Binder design against a Streptomyces YbaK domain protein

The target is a YbaK/aminoacyl-tRNA synthetase-associated domain-containing protein from Streptomyces.

Target sequence: MRGHPASEAAKCIVLRVKVDRRTTRHVLAVVPGDRRVDLAAVRALFAARYAGFSDPETAERLARAAPGTVLPFSFDPGLELVADPDVVARPRLYFNAARLDRSLLISGADYERLAKPRIERIAAPAPG

Starting minibinder: ESDFDVISLTIESDSEEAAMAIIDALMDYLGSTKTIKEDLEIVITVKYKKTGKVRNYKLTLRKDKDGNIEDATLKEIDN

Here is the predicted structure of the unmutated complex.
């Protein structure tokens, strides 16, 4: 049993951002686990035509350029790391790497110093 | 006294293989693209969920004058 509240959880999601007909970027979005990615905010952030979730095969390929499952670190220079400010503001963060049944605990401040993500408001308000 | 930035993290895992994979990924991440302003010490606690065992590691990164990482040492430490 983990003993960590869901409110300490964060999740990592690979996004596909089509800026224009010639430019597609991939983003590793890190948001609080009880929140959705605000795809409209991501699209606006990149002045893009489209922002959405990467298909599973592409997400696995980009994440597998680094060892292991999707961690809150971008191991591929083509995968831009963007974290919501509510993630880095947390005194305790919990990331669950479900594919390998492992988790990482770190403070938001230490995560920011270690991973140096771009900080942008990309999480939607909590549902309900 | 030292000029380290100190970072603390905990890995919870069912297996040593999975825990070491996270540590290796972290070392690859830091070594591949980063410059650092200060030497960096990462204290890593690994908790094995099934046994309750705890192992502690210290990853020390030292920079050159341009901030490139010139030395990385991972060592198990005992509390």
């Amino acid at each position: 049993m983990r003993g960590h509240p869901a409110s300490e959880a964060a999740k990592c999601i690979v996004l596909r951002v089509k800026v224009d007909r010639r430019t597609t970027r991939h983003v590793l979005a890190v948001v609080p686990g009880d929140r959705r990615v605000d795809l409209a905010a991501v699209r606006a952030l990149f002045a893009a035509r489209y922002a959405g979730f990467s298909d599973p095969e592409t997400a696995e390929r980009l994440a597998r350029a680094a060892p292991g499952t999707v961690l809150p670190f971008s191991f591929d220079p083509g995968l831009e790391l963007v974290a919501d400010p509510d993630v880095v503001a947390r005194p305790r963060l919990y990331f669950n790497a479900a594919r390998l049944d492992r988790s990482l605990l770190i403070s938001g401040a230490d995560y920011e110093r270690l991973a140096k993500p771009r900080i942008e408001r990309i999480a939607a308000p909590a549902p309900g | 006294e030292s000029d380290f930035d100190v970072i603390s993290l905990t890995i919870e895992s069912d297996s040593e293989e999975a825990a070491m994979a996270i540590i290796d990924a972290l070392m690859d991440y830091l070594g591949s693209t980063k410059t650092i302003k200060e030497d960096l010490e990462i204290v890593i606690t690994v908790k094995y969920k099934k046994t309750g065992k705890v192992r502690n590691y210290k990853l020390t990164l030292r920079k050159d004058k341009d901030g490139n990482i010139e030395d990385a040492t991972l060592k198990e430490i005992d509390n």

Every structure and binding outcome described here is computed, not measured.

Step 1. D14K/I36H edits two binder loop residues: D14 rests against target D101, and I36 grazes target K116. As a result, predicted affinity increases, and this variant becomes the parent sequence for further edits. K14 adds a backbone hydrogen bond to target D101, H36 bonds to the target L114 backbone, and binder E38 gains a salt bridge with target K116. Removing an acid beside D101 may help, but neither edit is tested alone.

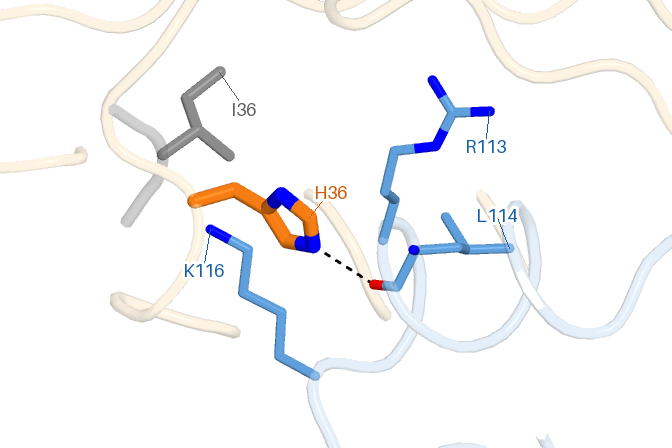
I36H near target R113, L114 and K116, with the old binder overlaid on the new pose, the old side chain gray, the new one orange and target residues blue. Each close-up shows one of several predicted models, with close polar atoms joined by dashes; the text goes by what most predictions agree on, which may be fewer bonds.

Step 2. I11L/E38Q edits strand residue I11, which brushes target S103 and L104, and the salt-bridging E38. Affinity toward the target is predicted to fall, so the parent sequence stays. L11 sits against target L104, while Q38 makes no lasting contact. Either the altered strand side chain or the lost charge pair could be responsible.

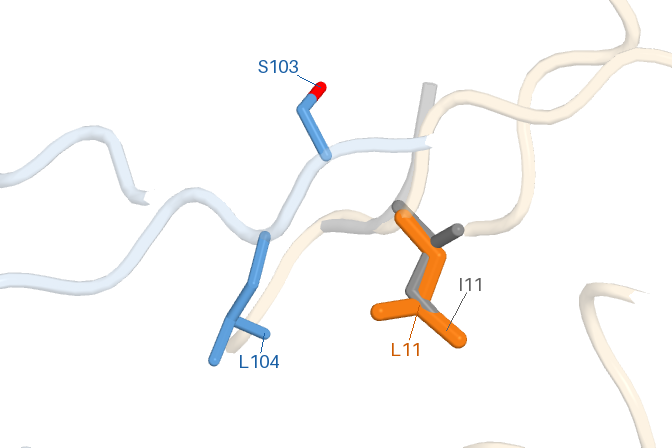
I11L beside target S103 and L104.

Step 3. D3T/S13R edits D3, a loop residue without lasting target contact, and S13, a strand residue skimming target D101 and R102. Should the pair be adopted, the target is expected to be held more weakly, so it is dropped. R13 hydrogen-bonds to target S103, but binder K14 loses its backbone bond and binder I22 leaves target R102. The long arginine may unsettle its neighbours.

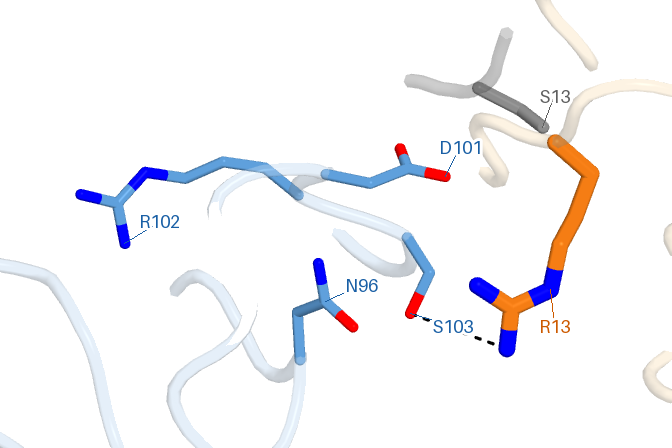
S13R with target D101, R102 and S103.

Step 4. T35K edits a loop residue whose backbone hydrogen-bonds to target K116. The T35K variant gains predicted affinity and becomes the parent sequence. K35 bonds to the backbones of target A115 and K116 and lies along K116, while binder H36 gains a bond to the target R113 backbone. Lysine's reach probably helps fasten the loop to this helix end.

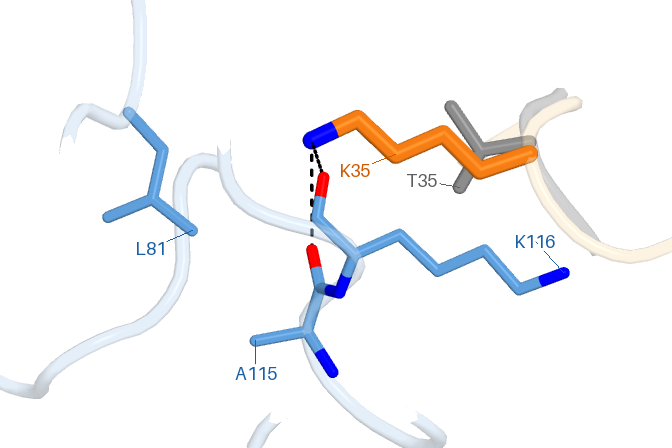
T35K with target L81, A115 and K116.

Step 5. S32L edits a helix residue in glancing contact with target F75. Applied to this binder, it yields predicted binding equivalent to that of the parent sequence, which is retained. L32 does settle against F75, but the contact may be too peripheral to matter.

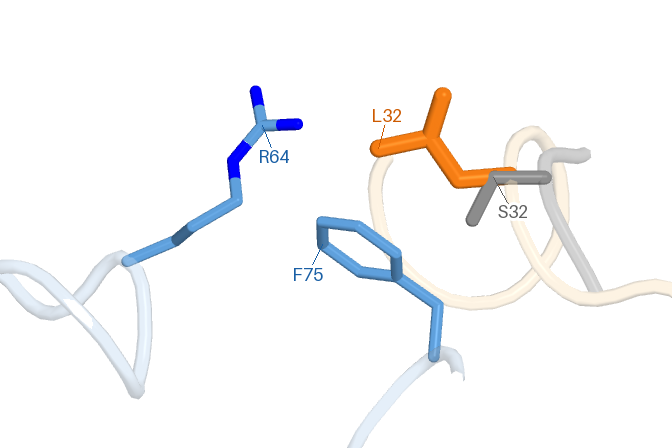
S32L near target R64 and F75.

Step 6. Y29A/S32L combines that edit with one at helix residue Y29, which contacts target F73, S74, F75 and L114 and hydrogen-bonds to the L114 and A115 backbones. As a result, computed affinity decreases sharply, and the variant is discarded. A29 reaches only F75. Since S32L alone is neutral, losing the tyrosine's ring and hydroxyl is the likely cause.

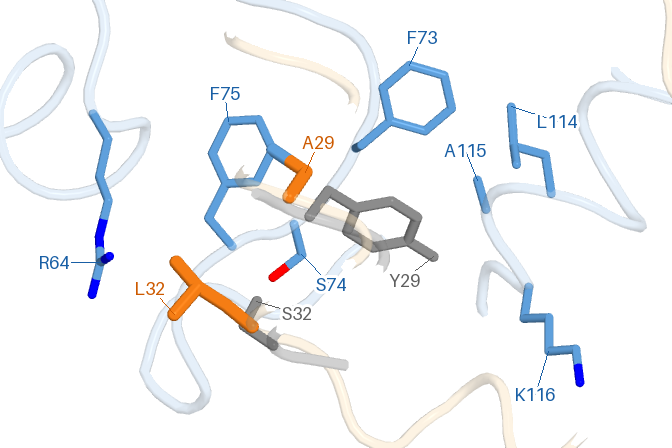
Y29A/S32L with target R64, F73, F75, L114 and A115.

Step 7. L9W/E12A edits the binder strand, where L9 nestles against target L104 and I106, and E12 hydrogen-bonds to target H4 and S103. Much of the predicted affinity is lost, and the parent sequence stands. The binder can no longer be placed reliably. Tryptophan may be too bulky, and alanine cannot form side-chain hydrogen bonds, but their effects are not separated.

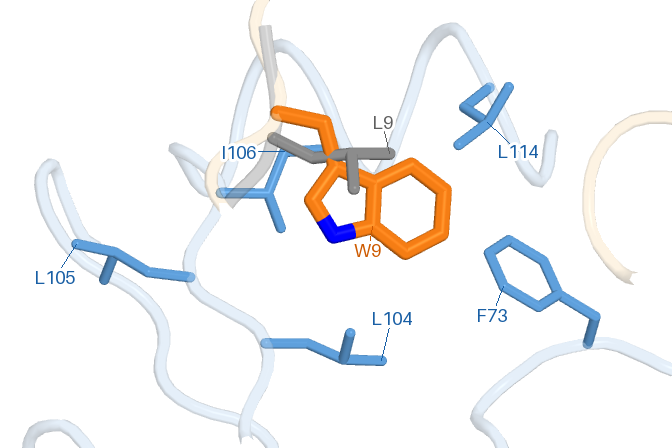
L9W among target F73, L104, I106 and L114.

Step 8. L26I edits a helix residue lying against target F73 and L114. Should it be adopted, the target is expected to be held about equally tightly, so the parent sequence is kept. I26 retains F73 but not L114, suggesting that a similarly sized aliphatic side chain suffices.

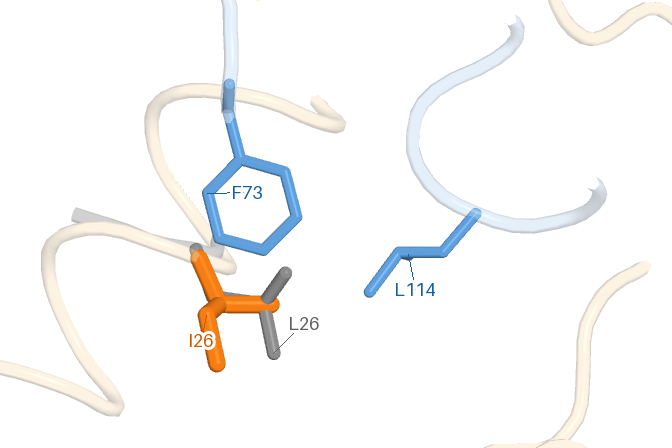
L26I beside target F73 and L114.

Step 9. S13K/I22K edits S13, at the fringe of target D101 and R102, and helix residue I22, which leans on R102. The variant suffers a large loss of predicted affinity and is set aside. No dependable binding arrangement emerges. K22 would bring positive charge to a nonpolar contact beside an arginine, though S13K may also contribute.

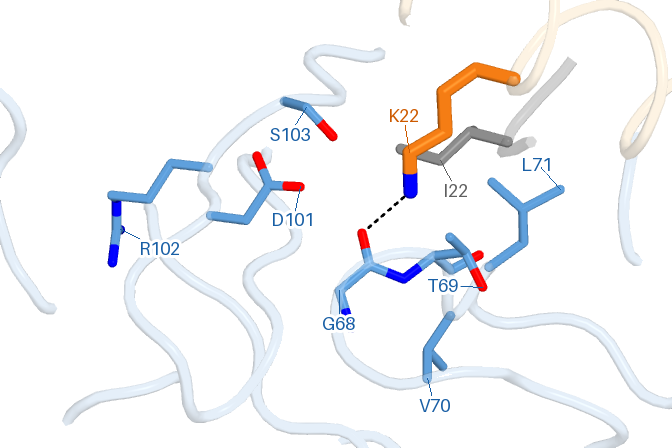
I22K with target L71, D101 and R102.

Step 10. I11T edits the strand residue that lightly meets target S103 and L104. It yields a far looser binder in the prediction and is not kept. T11 bonds to the target S103 backbone. Binder K14 trades its backbone bond with target D101 for a salt bridge, and binder E12 loses target H4. Isoleucine may support the strand's position in a way its sparse target contacts do not show.

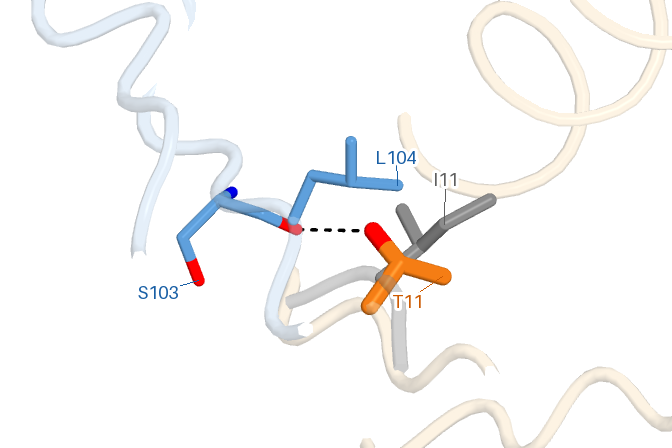
I11T beside target S103 and L104.

Step 11. I7K/I22E edits strand residue I7, seated against target D110, R113 and L114, and I22, the neighbour of target R102. As a result, predicted affinity decreases steeply, and the parent sequence remains. The modelled complex is too uncertain to read. Although each new charge has an opposite charge nearby, these sites probably need nonpolar bulk more.

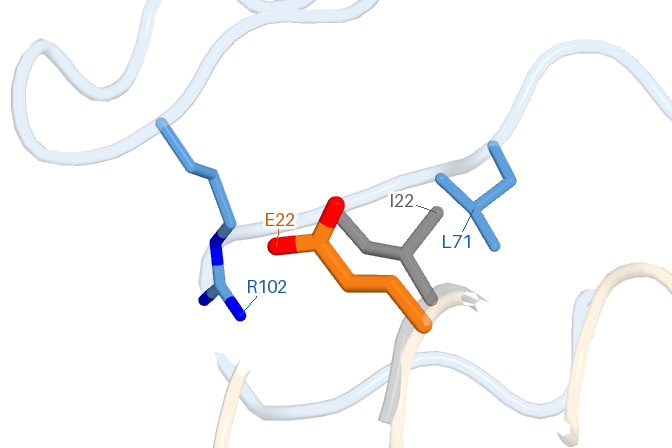
I22E near target L71 and R102, with the variant overlaid on the parent sequence's pose.

Step 12. I7V/E38Y again edits I7, with its contacts to target D110, R113 and L114, along with E38, the partner of target K116. Predicted affinity is neither gained nor lost, and the edits are not carried forward. V7 keeps D110 and L114, while Y38 finds no stable partner. The salt bridge appears dispensable, which points tentatively to I11L in step 2.

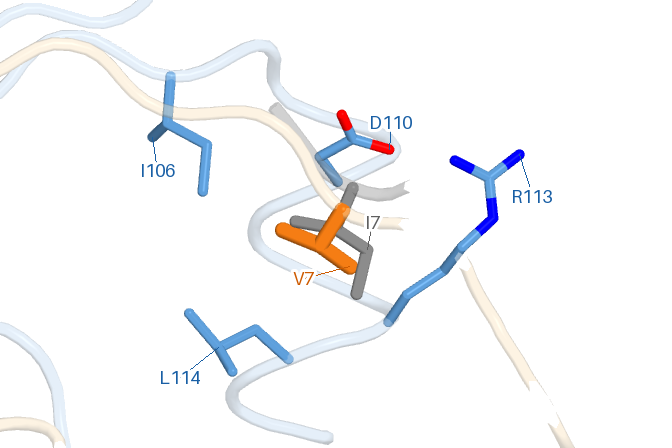
I7V with target I106, D110, R113 and L114.

Step 13. A18V/L26F edits the binder helix, where A18 touches target R102 and L26 meets target F73 and L114. Should the pair be adopted, the target is predicted to be held far more weakly, so it is rejected. V18 still touches R102. F26 contacts target F73 and L104, and binder Y29 loses F73. The new ring may crowd the tyrosine, although A18V is not excluded.

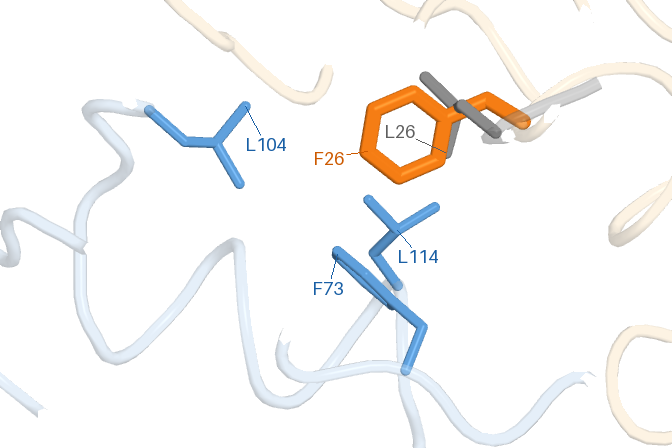
L26F among target F73, L104 and L114.

Step 14. L9R/D28S edits L9, tucked against target L104 and I106, and helix residue D28, which contacts target F75. The variant loses much of its computed affinity, leaving the parent sequence in place. Its position on the target is unresolved. Arginine plausibly suits this hydrophobic patch poorly and, like tryptophan, may be too large.

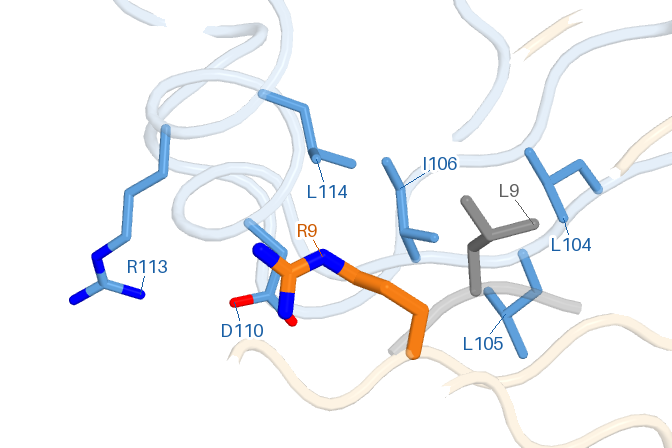
L9R with target L104, I106, D110 and L114.

Step 15. L26N/K49P edits L26, next to target F73 and L114, and loop residue K49, which just reaches target L100. The pair yields a much looser predicted binder and is abandoned. No trustworthy complex results. A polar amide on this hydrophobic face is probably costly, and proline could also distort the loop.

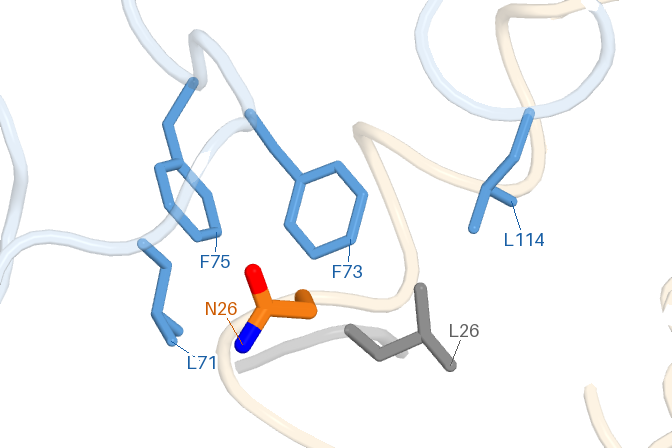
L26N near target F73, F75 and L114, with the variant overlaid on the parent sequence's pose.

Step 16. D5L/S8R edits loop residue D5, marginally touching target R113, and strand residue S8, whose backbone bonds to target D110. With these edits, predicted affinity holds, and the parent sequence is unchanged. L5 rests on R113 and R8 keeps the backbone bond. Any gain may be offset as binder K14 loses its backbone bond and binder E38 its salt bridge.

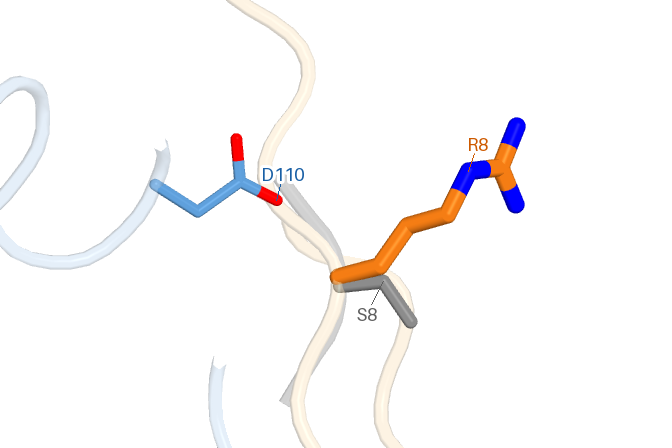
S8R beside target D110.

Step 17. I22L/A25L edits the binder helix, where I22 contacts target R102 and A25 contacts target F75. Affinity toward the target is predicted to rise, and the variant becomes the parent sequence. L22 additionally reaches target A97, and L25 target L71. Binder E17 forms a salt bridge with target R99, though it also nears the like-charged D101. Together the leucines probably fill the gap between helix and target more completely.

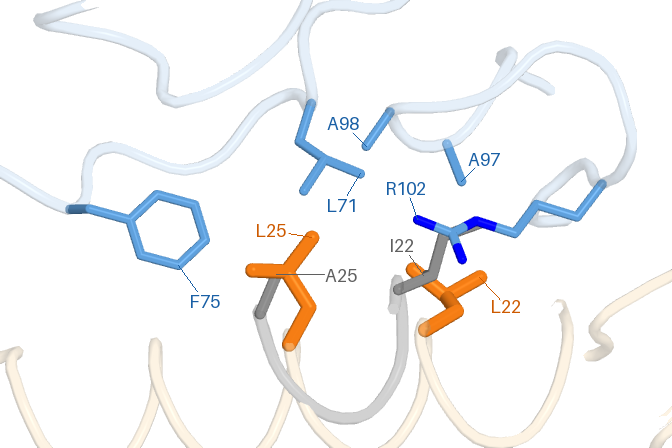
I22L/A25L with target L71, F75, A97 and R102.

Step 18. A18L/Y29A edits A18, which touches target R102 and bonds to it through the backbone, and Y29, which spans target F73 to F75, L114 and A115. Should the pair be adopted, the target is expected to be held more weakly, so the parent sequence is retained. L18 keeps only the backbone bond. A29 touches F73 and F75 but loses the tyrosine's hydrogen bonds, a likely cost that agrees with step 6.

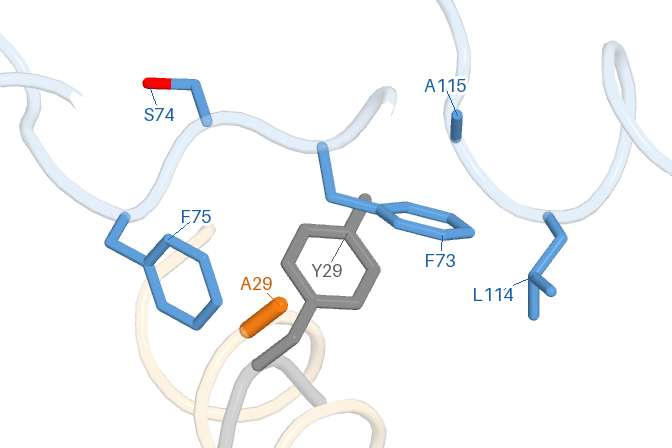
Y29A with target F73, S74, F75, L114 and A115.

The best design overall comes from step 17. It carries D14K/I22L/A25L/T35K/I36H, has a confidently modelled interface and is predicted to bind far better than the start.

Final sequence: ESDFDVISLTIESKSEEAAMALIDLLMDYLGSTKKHKEDLEIVITVKYKKTGKVRNYKLTLRKDKDGNIEDATLKEIDN

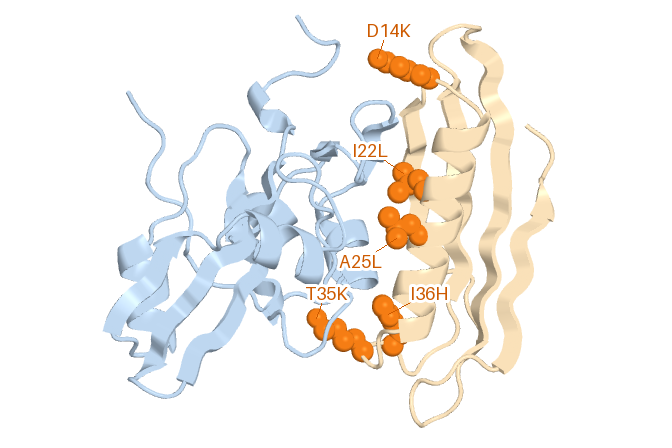
The whole final complex, with the target pale blue, the binder pale orange and side chains that differ from the start as orange spheres.

The predictions favor a binder strand that pairs through the backbones of T10 and E12 with target L105 and S103, extended by K14 at target D101. This strand does best with isoleucine or valine at 7, leucine at 9 and isoleucine at 11. On the binder helix, they favor leucines at 22 and 25 and leucine or isoleucine at 26, covering the surface around target L71, F73, F75, A97 and L114, with Y29 supplying both a ring and hydrogen bonds. In the following loop, K35 and H36 suit the target backbone from R113 to K116, while binder E38 seems optional.

The predictions disfavor threonine at binder position 11 and alanine at 29. On the evidence of paired edits only, they also disfavor charges at 7, 9 or 22, large aromatics at 9 or 26, a polar residue at 26, long basic side chains at 13 and larger residues at 18.